# Shaping a minibinder against a Syntrophus esterase

The starting design is a 69-residue minibinder that lays its third strand alongside a strand of its target, an esterase from Syntrophus, and rests its first helix against a target helix.

Target sequence: MPRVKIDLPDTFDFSTDIRLRFRDINAGRHLAHDAVLSLAEEARFLFLEHFGYAHLNIEGYGYVAADAAVVYKSQAYFGQVLRIEVAVRDFKRKSCDFVYRLSNRETGQEVARAKTGIVFFDYETQQAVIVPERFRSRFESRSLSAHKN

Starting binder: GPTLRYSEDEDGDELIVEVDAPVVSSAIISEAIDEFFRRYGLSPDTSFVMLITFDPETNTTTIRFRPLN

This is the structural model for those sequences.
């Protein structure tokens, strides 16, 4: 099995705070592990909305999120606020990765890291498409500009 | 619901869950995680990795787990 490692960027493109709700908690009164991906999806929606995109409509195209990786670090509990930091990285011709860091806002303790692979998709032709030009330019250049003097 | 098939890698370091479906629900993920913790005798605060991959040739999903400590 390949080693699963989620490298975090030096800076994130977006941050949101989400209070854990009853639906996020399992019977043991801690964050359900499957809820991490649901919270990441919500953070991705908020990211896209913040930058002016509608859900599944980025410059006229949608996307599919197929592969995922999660590294679970520590527990979280009902009523806590998680800070979820989002970055878009590793642009390829038709895809990119969304990287997430989930932490306890009050203590700073890392709860989990996640990465989801996003393939841009035209639902009318049912084909993968190149990453929309303005989306790539906006987020790929932010990553490159972090390396300038 | 879809069929879950459990196995381990050759060294017994990873639990492998093959799901006979292209998408896994939160209920399936929760069930798989519970089985991982049970088989490996893990405490609730154990750090671990979960990897979910889809195979379009077989239309199946594989979930892999490994404890970090």
């Amino acid at each position: 099995m390949p080693r699963v490692k989620i490298d975090l960027p030096d800076t994130f493109d977006f941050s949101t705070d989400i209070r854990l709700r009853f639906r996020d908690i399992n019977a043991g009164r801690h964050l359900a592990h499957d809820a991490v991906l649901s919270l990441a999806e919500e953070a991705r929606f908020l990211f896209l909305e913040h930058f002016g995109y509608a859900h599944l409509n980025i410059e006229g195209y949608g996307y599919v999120a197929a592969d995922a990786a999660v590294v679970y670090k520590s527990q979280a509990y009902f009523g806590q606020v998680l800070r979820i930091e989002v970055a878009v990285r590793d642009f390829k011709r038709k895809s990119c990765d969304f990287v997430y860091r989930l932490s306890n806002r009050e203590t700073g303790q890392e709860v989990a890291r996640a990465k989801t692979g996003i393939v841009f998709f035209d639902y009318e032709t049912q084909q993968a498409v190149i990453v929309p030009e303005r989306f790539r330019s906006r987020f790929e250049s932010r990553s490159l500009s972090a390396h300038k003097n | 619901g879809p069929t879950l098939r459990y196995s381990e890698d050759e060294d017994g370091d990873e639990l492998i869950v093959e799901v006979d479906a292209p998408v896994v629900s939160s209920a399936i993920i929760s069930e798989a995680i519970d089985e991982f913790f049970r088989r490996y005798g893990l405490s609730p605060d154990t750090s671990f990795v979960m990897l979910i991959t889809f195979d379009p040739e077989t239309n199946t999903t594989t979930i892999r787990f490994r404890p970090l400590n």

The binder's Phe48, Met50 and Ile52 form backbone hydrogen bonds with the target's Tyr72, Val70 and Ala68, respectively. On the binder's helix, Ser26 and Ile29 meet the target's Asp34, while Ile33 and Phe37 lean on the target's His33. The binder's Glu14, Val49, Leu51 and Arg64 touch the target's N-terminal stretch.

All structures and binding changes here are computed predictions, and none is a laboratory measurement. Each mutant is made from, and compared with, the best design so far, called the current lead.

## 1. S30F and F48L

Q: Is my colleague right that the S30F, F48L mutant binds more poorly than the starting design?

A: Yes, it is predicted to bind far more poorly. Originally, the binder's Ser30 grazes the target's Asp34, and its Phe48 lies against the target's His33 and Tyr72. The mutant cannot be placed reliably on the target, so there are no new contacts to interpret, and neither mutation can be blamed alone. Both are dropped.

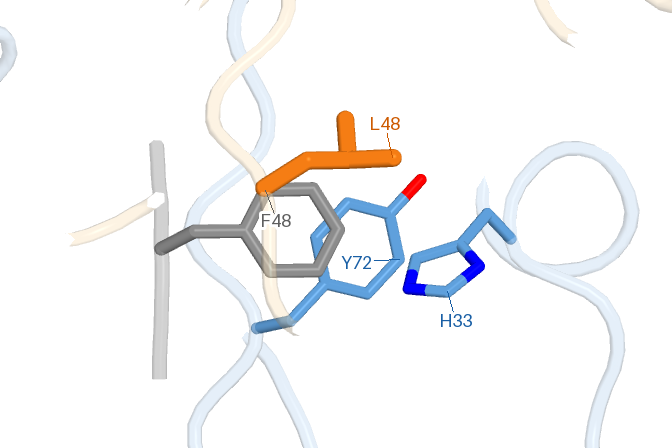
F48L beside the target's His33 and Tyr72, with the old side chain in gray, the new one in orange and target residues in blue. Here and below, any dashes link polar atoms that lie close in one sampled model; the text goes by what most predictions agree on, which may be fewer bonds.

## 2. D34E

Q: Would you kindly tell me whether D34E is a gain or a loss for binding?

A: Seemingly neither; the prediction is a wash. This Asp34 is the binder's own, on its first helix, and neither it nor the longer glutamate keeps a steady hold on the target. Elsewhere, the binder's Ser47 gains a hydrogen bond to the backbone of the target's Tyr72, to no evident benefit. The starting design stays.

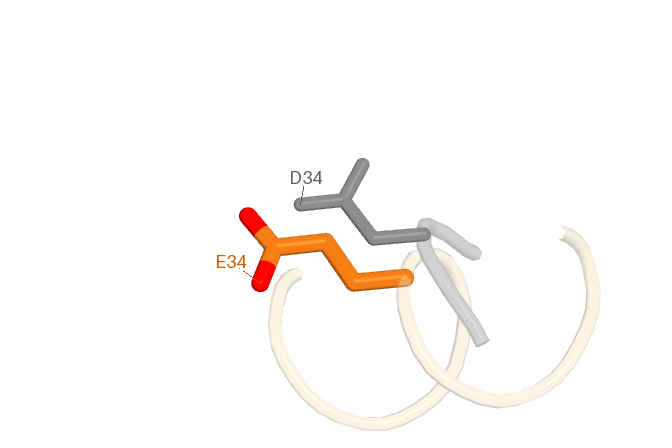
D34E on the binder, with no target residue close enough to draw.

## 3. D45N

Q: Could you tell me whether D45N loses or gains affinity relative to the current lead?

A: Neither gain nor loss is predicted. This binder loop residue only brushes the target's Gln75, whether as aspartate or asparagine, so its charge probably matters little. The same extra hydrogen bond from the binder's Ser47 appears, and D45N is not kept.

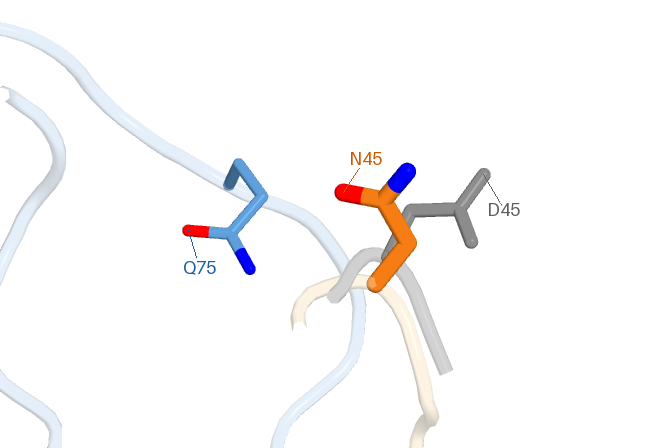
D45N beside the target's Gln75.

## 4. S26R

Q: What's the effect of S26R on binding?

A: Positive, as modelled. On the binder's first helix, Ser26 simply rests against the target's Asp34. Arginine forms a salt bridge with that aspartate, touches the target's Ala35 and hydrogen-bonds to the backbone of its Arg23. The binder's Ser30 also settles against the aspartate. A long, positive side chain seems well suited to this acidic spot, and the mutant becomes the current lead.

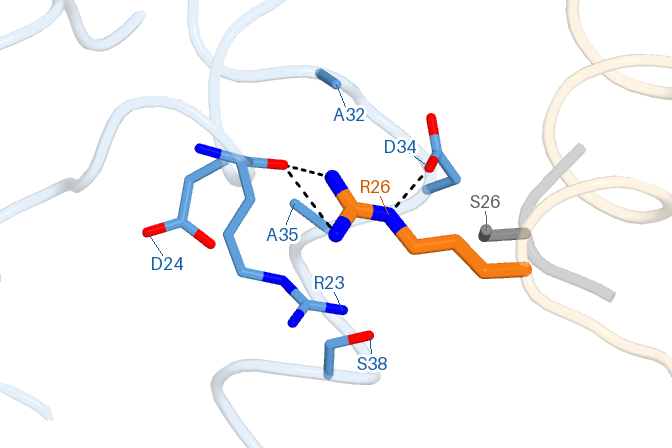
S26R among the target's Arg23, Asp24, Ala32, Asp34, Ala35 and Ser38.

## 5. P67V

Q: Is it true, as my colleague thinks, that the P67V mutant binds more poorly than the current lead?

A: No, it is predicted to bind more strongly. Neither proline nor valine at this position in the binder's fourth strand has lasting contact with the target, so the contacts do not explain the gain. Valine generally suits strands better than proline and may steady the fold. P67V is carried forward.

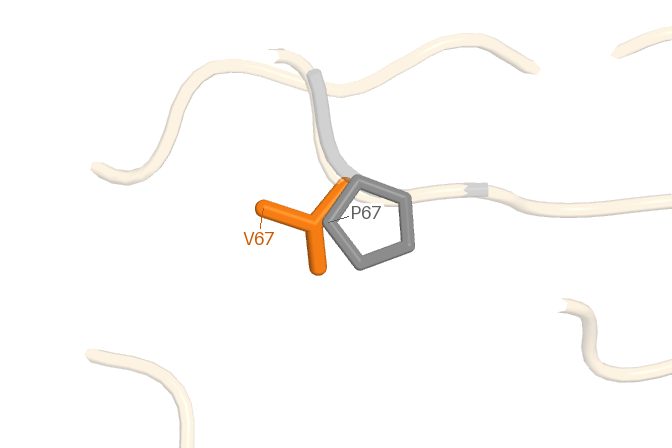
P67V on the binder, with no target residue near enough to show.

## 6. S30F, F37W and L51H

Q: In your view, is the combination of S30F, F37W and L51H a gain or a loss?

A: Seemingly a loss, and a large one by prediction. On the binder's helix, Phe30 and Trp37 keep their predecessors' contacts with the target's Asp34 and His33, respectively, and both now reach its His30. On the third strand, His51 touches the target's Val4 and Ala69, as leucine does.

However, the binder's Ser47 and Phe54 lose their hydrogen bonds to the target's Lys73 and Asp67, while its Arg66 comes against the target's Arg3. Extra bulk may shift the binder, or polar histidine may suit its greasy neighbours poorly; the effects cannot be separated. None of these mutations is kept.

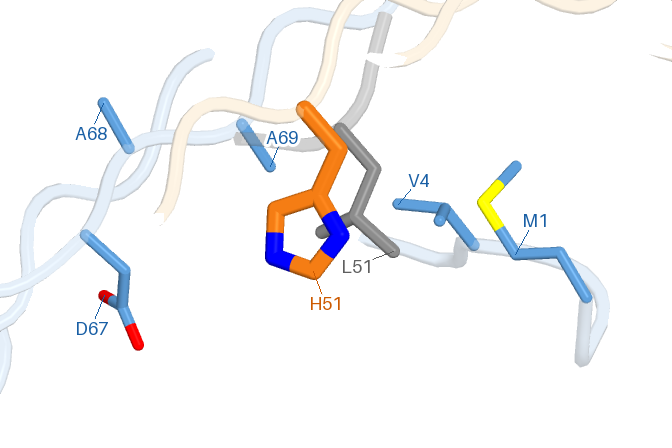
L51H with the target's Met1, Val4, Asp67, Ala68 and Ala69.

## 7. F48L

Q: I'd be thankful to know: does F48L alone lose or gain affinity?

A: It loses a great deal of predicted affinity. In the binder's third strand, leucine still touches the target's His33 and Tyr72 and keeps the backbone bond to Tyr72. The binder's Met50 even gains contact with the target's Leu37. The likely difference is the quality of the fit, since a flat aromatic ring can nestle against histidine and tyrosine in ways a smaller, branched side chain cannot. Phe48 stays.

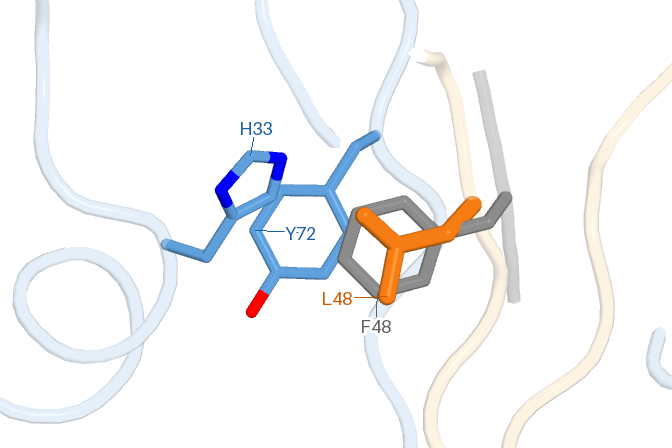
F48L next to the target's His33 and Tyr72.

## 8. R26S, F48W and R64L

Q: What do R26S, F48W and R64L together do to binding?

A: Negative, and strongly so in the prediction. The binder gives up Arg26, which bridges to the target's Asp34, enlarges the ring facing the target's His33 and Tyr72, and replaces a fourth-strand arginine that skims the target's Met1. No dependable bound arrangement emerges. Undoing S26R plausibly contributes, but the share of each mutation is unknown. The current lead stands.

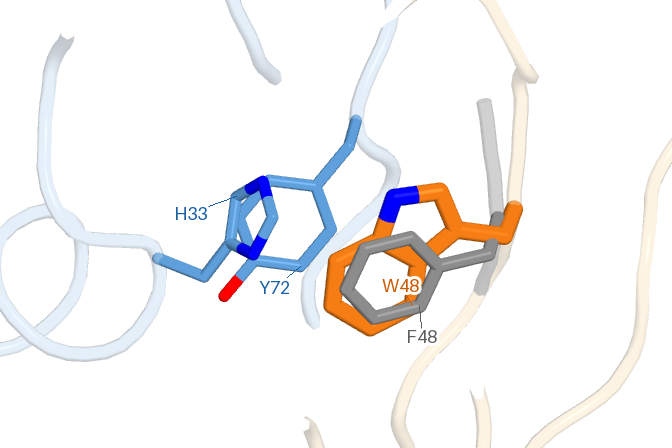
F48W with the target's His33 and Tyr72.

## 9. E14W and F48L

Q: My colleague thinks the E14W, F48L mutant binds more poorly than the current lead. Is that so?

A: Yes, the prediction agrees with your colleague. On the binder's second strand, Glu14 touches the target's Met1, and tryptophan reaches its Val4 too. The binder's Leu48 and Met50 behave as with F48L alone, while its Val49 loses the target's Val71. The loss is milder than for F48L alone, so Trp14 may partly compensate through added hydrophobic contact. Neither mutation is kept.

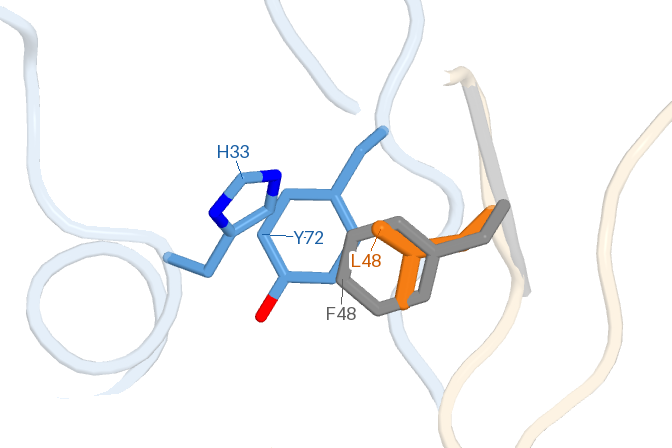
F48L alongside the target's His33 and Tyr72.

## 10. S47V and V49A

Q: Would you kindly say whether S47V with V49A is a gain or a loss?

A: Seemingly a gain, as computed. In the binder's loop, Ser47 hydrogen-bonds to the backbone of the target's Lys73, whereas valine rests against that lysine. On the third strand, the smaller Ala49 keeps contact with the target's Val4 but gives up its Val71, which the binder's Leu68 now meets. Trimming one side chain may make room for another, though neither mutation is tested alone. Both join the current lead.

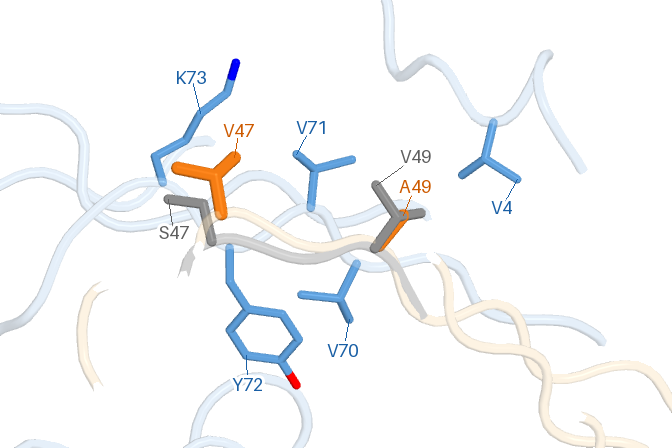
V49A and S47V with the target's Val4, Val70, Val71, Tyr72 and Lys73.

## 11. G12R, S30A and R66E

Q: Could you tell me whether the G12R, S30A, R66E mutant loses or gains affinity?

A: It gains predicted affinity. The binder's loop residue Gly12 has no steady partner, but arginine hydrogen-bonds to the backbone of the target's Met1 and lies against its Arg3, despite their like charges. On the helix, Ala30 touches the target's Asp34 as serine does.

On the binder's fourth strand, Arg66 hardly reaches the target's Met1, whereas glutamate meets its Pro2 and hydrogen-bonds to the backbone of its Arg3. The binder's Leu51 loses the target's Ala69. A better hold on the target's N-terminus may explain the gain, but the credit belongs to the group, and all three are kept.

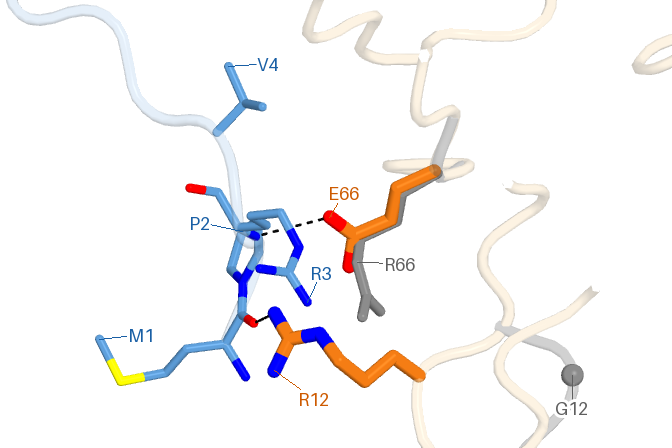
R66E and G12R with the target's Met1, Pro2, Arg3 and Val4.

## 12. M50F

Q: What's the effect of M50F on binding?

A: Negative, by prediction. In the binder's third strand, Met50 lies against the target's Val70 and Tyr72. Phenylalanine keeps the contact and backbone bond with Val70 but trades Tyr72 for the target's Leu37. Other contacts shift too: the binder's Leu51, for example, swaps the target's Val4 for Ala69. Flexible methionine may fit this space better than a rigid ring, and it stays.

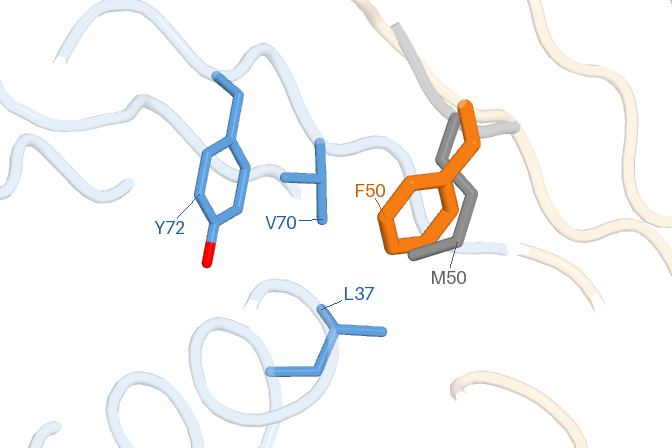
M50F with the target's Leu37, Val70 and Tyr72.

## 13. R12L

Q: Is my colleague right that R12L weakens binding relative to the current lead?

A: No, predicted binding is comparable. Leucine in this binder loop loses arginine's hydrogen bond to the target's Met1 and its contact with the target's Arg3, but also removes a close pairing of positive charges. These effects may cancel, or the position may matter little. Arg12 is retained.

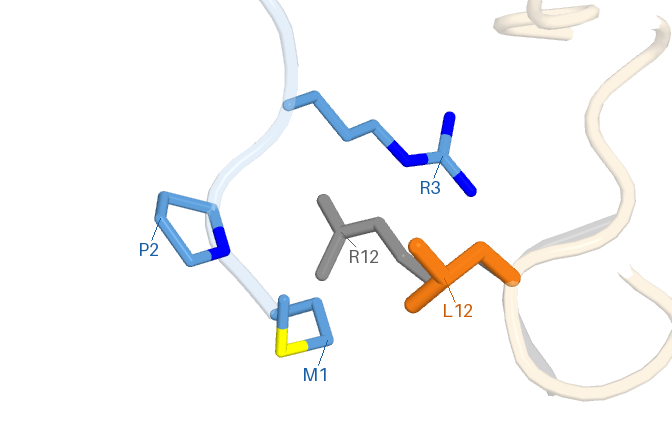
R12L near the target's Met1, Pro2 and Arg3.

## 14. V47P

Q: Is V47P a gain or a loss for binding, in your view?

A: Seemingly a loss, as modelled. The binder's Val47 sits against the target's Lys73, while proline only grazes that lysine and the neighbouring Tyr72. Proline also restricts the backbone, which may be awkward just before the pairing strand. Val47 stays.

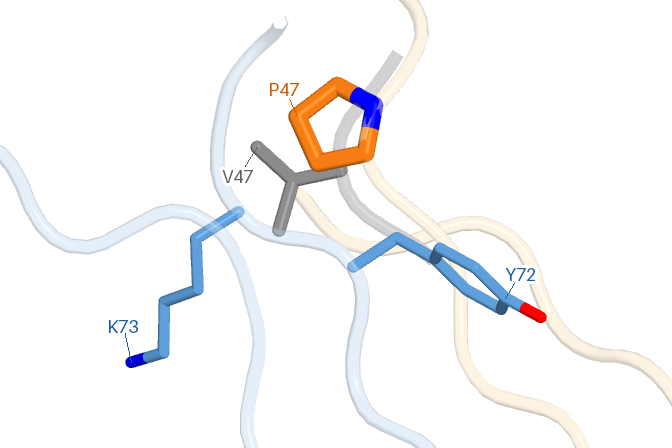
V47P beside the target's Tyr72 and Lys73.

## 15. I29R

Q: I'd be grateful to know whether I29R loses or gains affinity. Which is it?

A: Neither, according to the prediction. On the binder's helix, Ile29 touches the target's Asp34. Arginine keeps that contact, reaches the target's Leu37, and hydrogen-bonds to its Ser38 and the Asp34 backbone. The cost of stripping water from a charged, flexible side chain and holding it still may offset these additions. I29R is not kept.

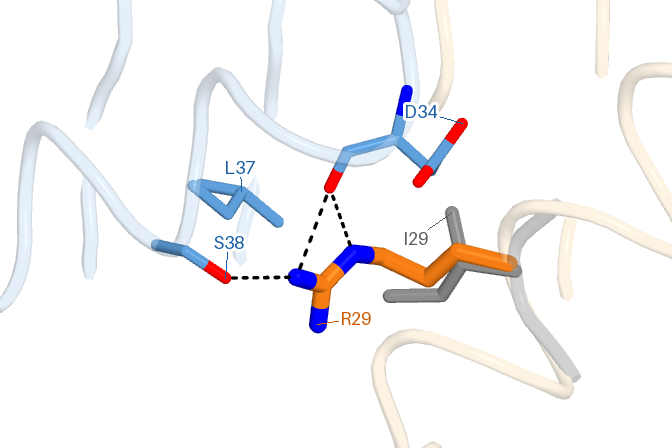
I29R with the target's Asp34, Leu37 and Ser38.

## 16. F54Y

Q: What's the effect of F54Y on binding?

A: Neutral, as computed. This residue in the binder's third strand hydrogen-bonds to the target's Asp67 through its backbone, both before and after the mutation. That bond needs no side-chain hydroxyl, which probably explains the indifference. Phe54 remains.

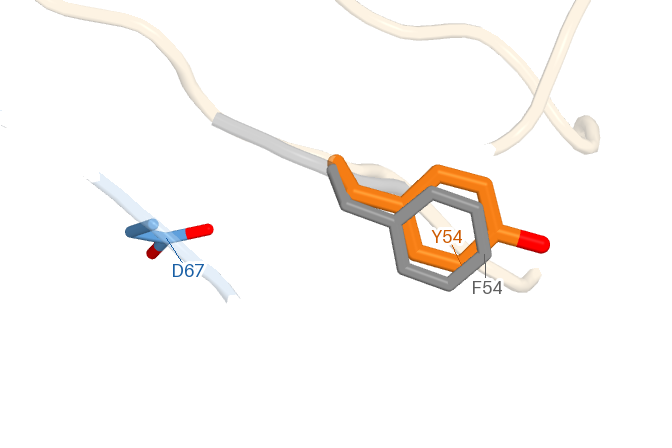
F54Y beside the target's Asp67.

## 17. A30Q

Q: Is it true, as my colleague suspects, that the A30Q mutant binds more poorly than the current lead?

A: Yes, weaker binding is predicted. Alanine and glutamine on the binder's helix both touch the target's Asp34, so the contacts offer no clear explanation. Space may be tight here, which would also fit the losses in both mutants containing S30F, although those carry other mutations. A30Q is dropped.

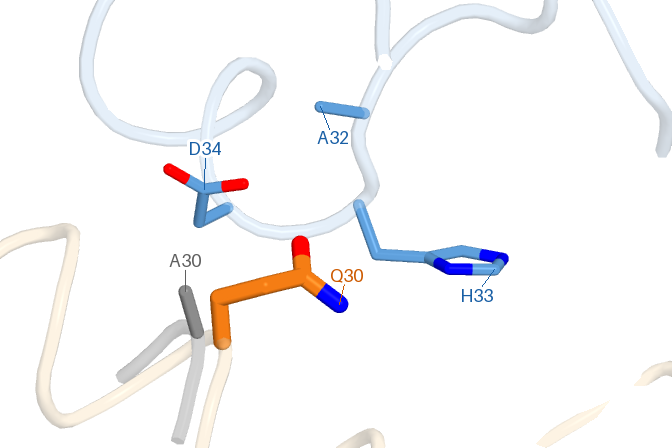
A30Q with the target's Ala32, His33 and Asp34.

## What this target wants from a binder

The best design overall is mutant 11, which carries G12R, S26R, S30A, S47V, V49A, R66E and P67V. It is predicted to bind far better than the starting design, and its interface is modelled with confidence.

Final binder: GPTLRYSEDEDRDELIVEVDAPVVSRAIIAEAIDEFFRRYGLSPDTVFAMLITFDPETNTTTIRFEVLN

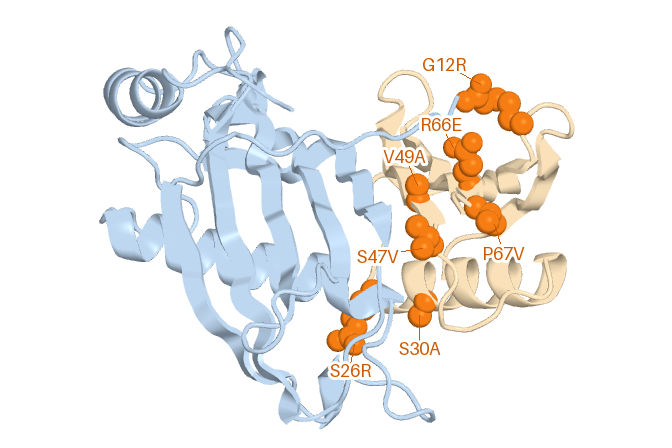
The whole final complex, with the target in pale blue, the binder in pale orange and side chains that differ from the start as orange spheres.

The predictions favor a binder strand paired with the target's Ala68 to Tyr72. On that strand they prefer phenylalanine at 48, against the target's His33 and Tyr72, and methionine at 50. On the binder's helix they favor arginine at 26, bridging to the target's Asp34, and a small residue at 30. The binder's hydrophobic Ile33 and Phe37 also meet the target's His33, though neither is tested alone.

Around this core, the predictions favor strand-friendly valine at binder position 67 and the pairing of Val47 with a small Ala49. The binder's Glu66, facing the target's N-terminus, is favored as part of a group with Arg12 and Ala30. Binder positions 12, 29, 34, 45 and 54 tolerate the single swaps tried, even when contacts come or go.

The predictions argue most strongly against leucine at binder position 48, and also against phenylalanine at 50, proline at 47 and glutamine at 30. The combination of S30F, F37W and L51H is best avoided too, as is that of R26S, F48W and R64L.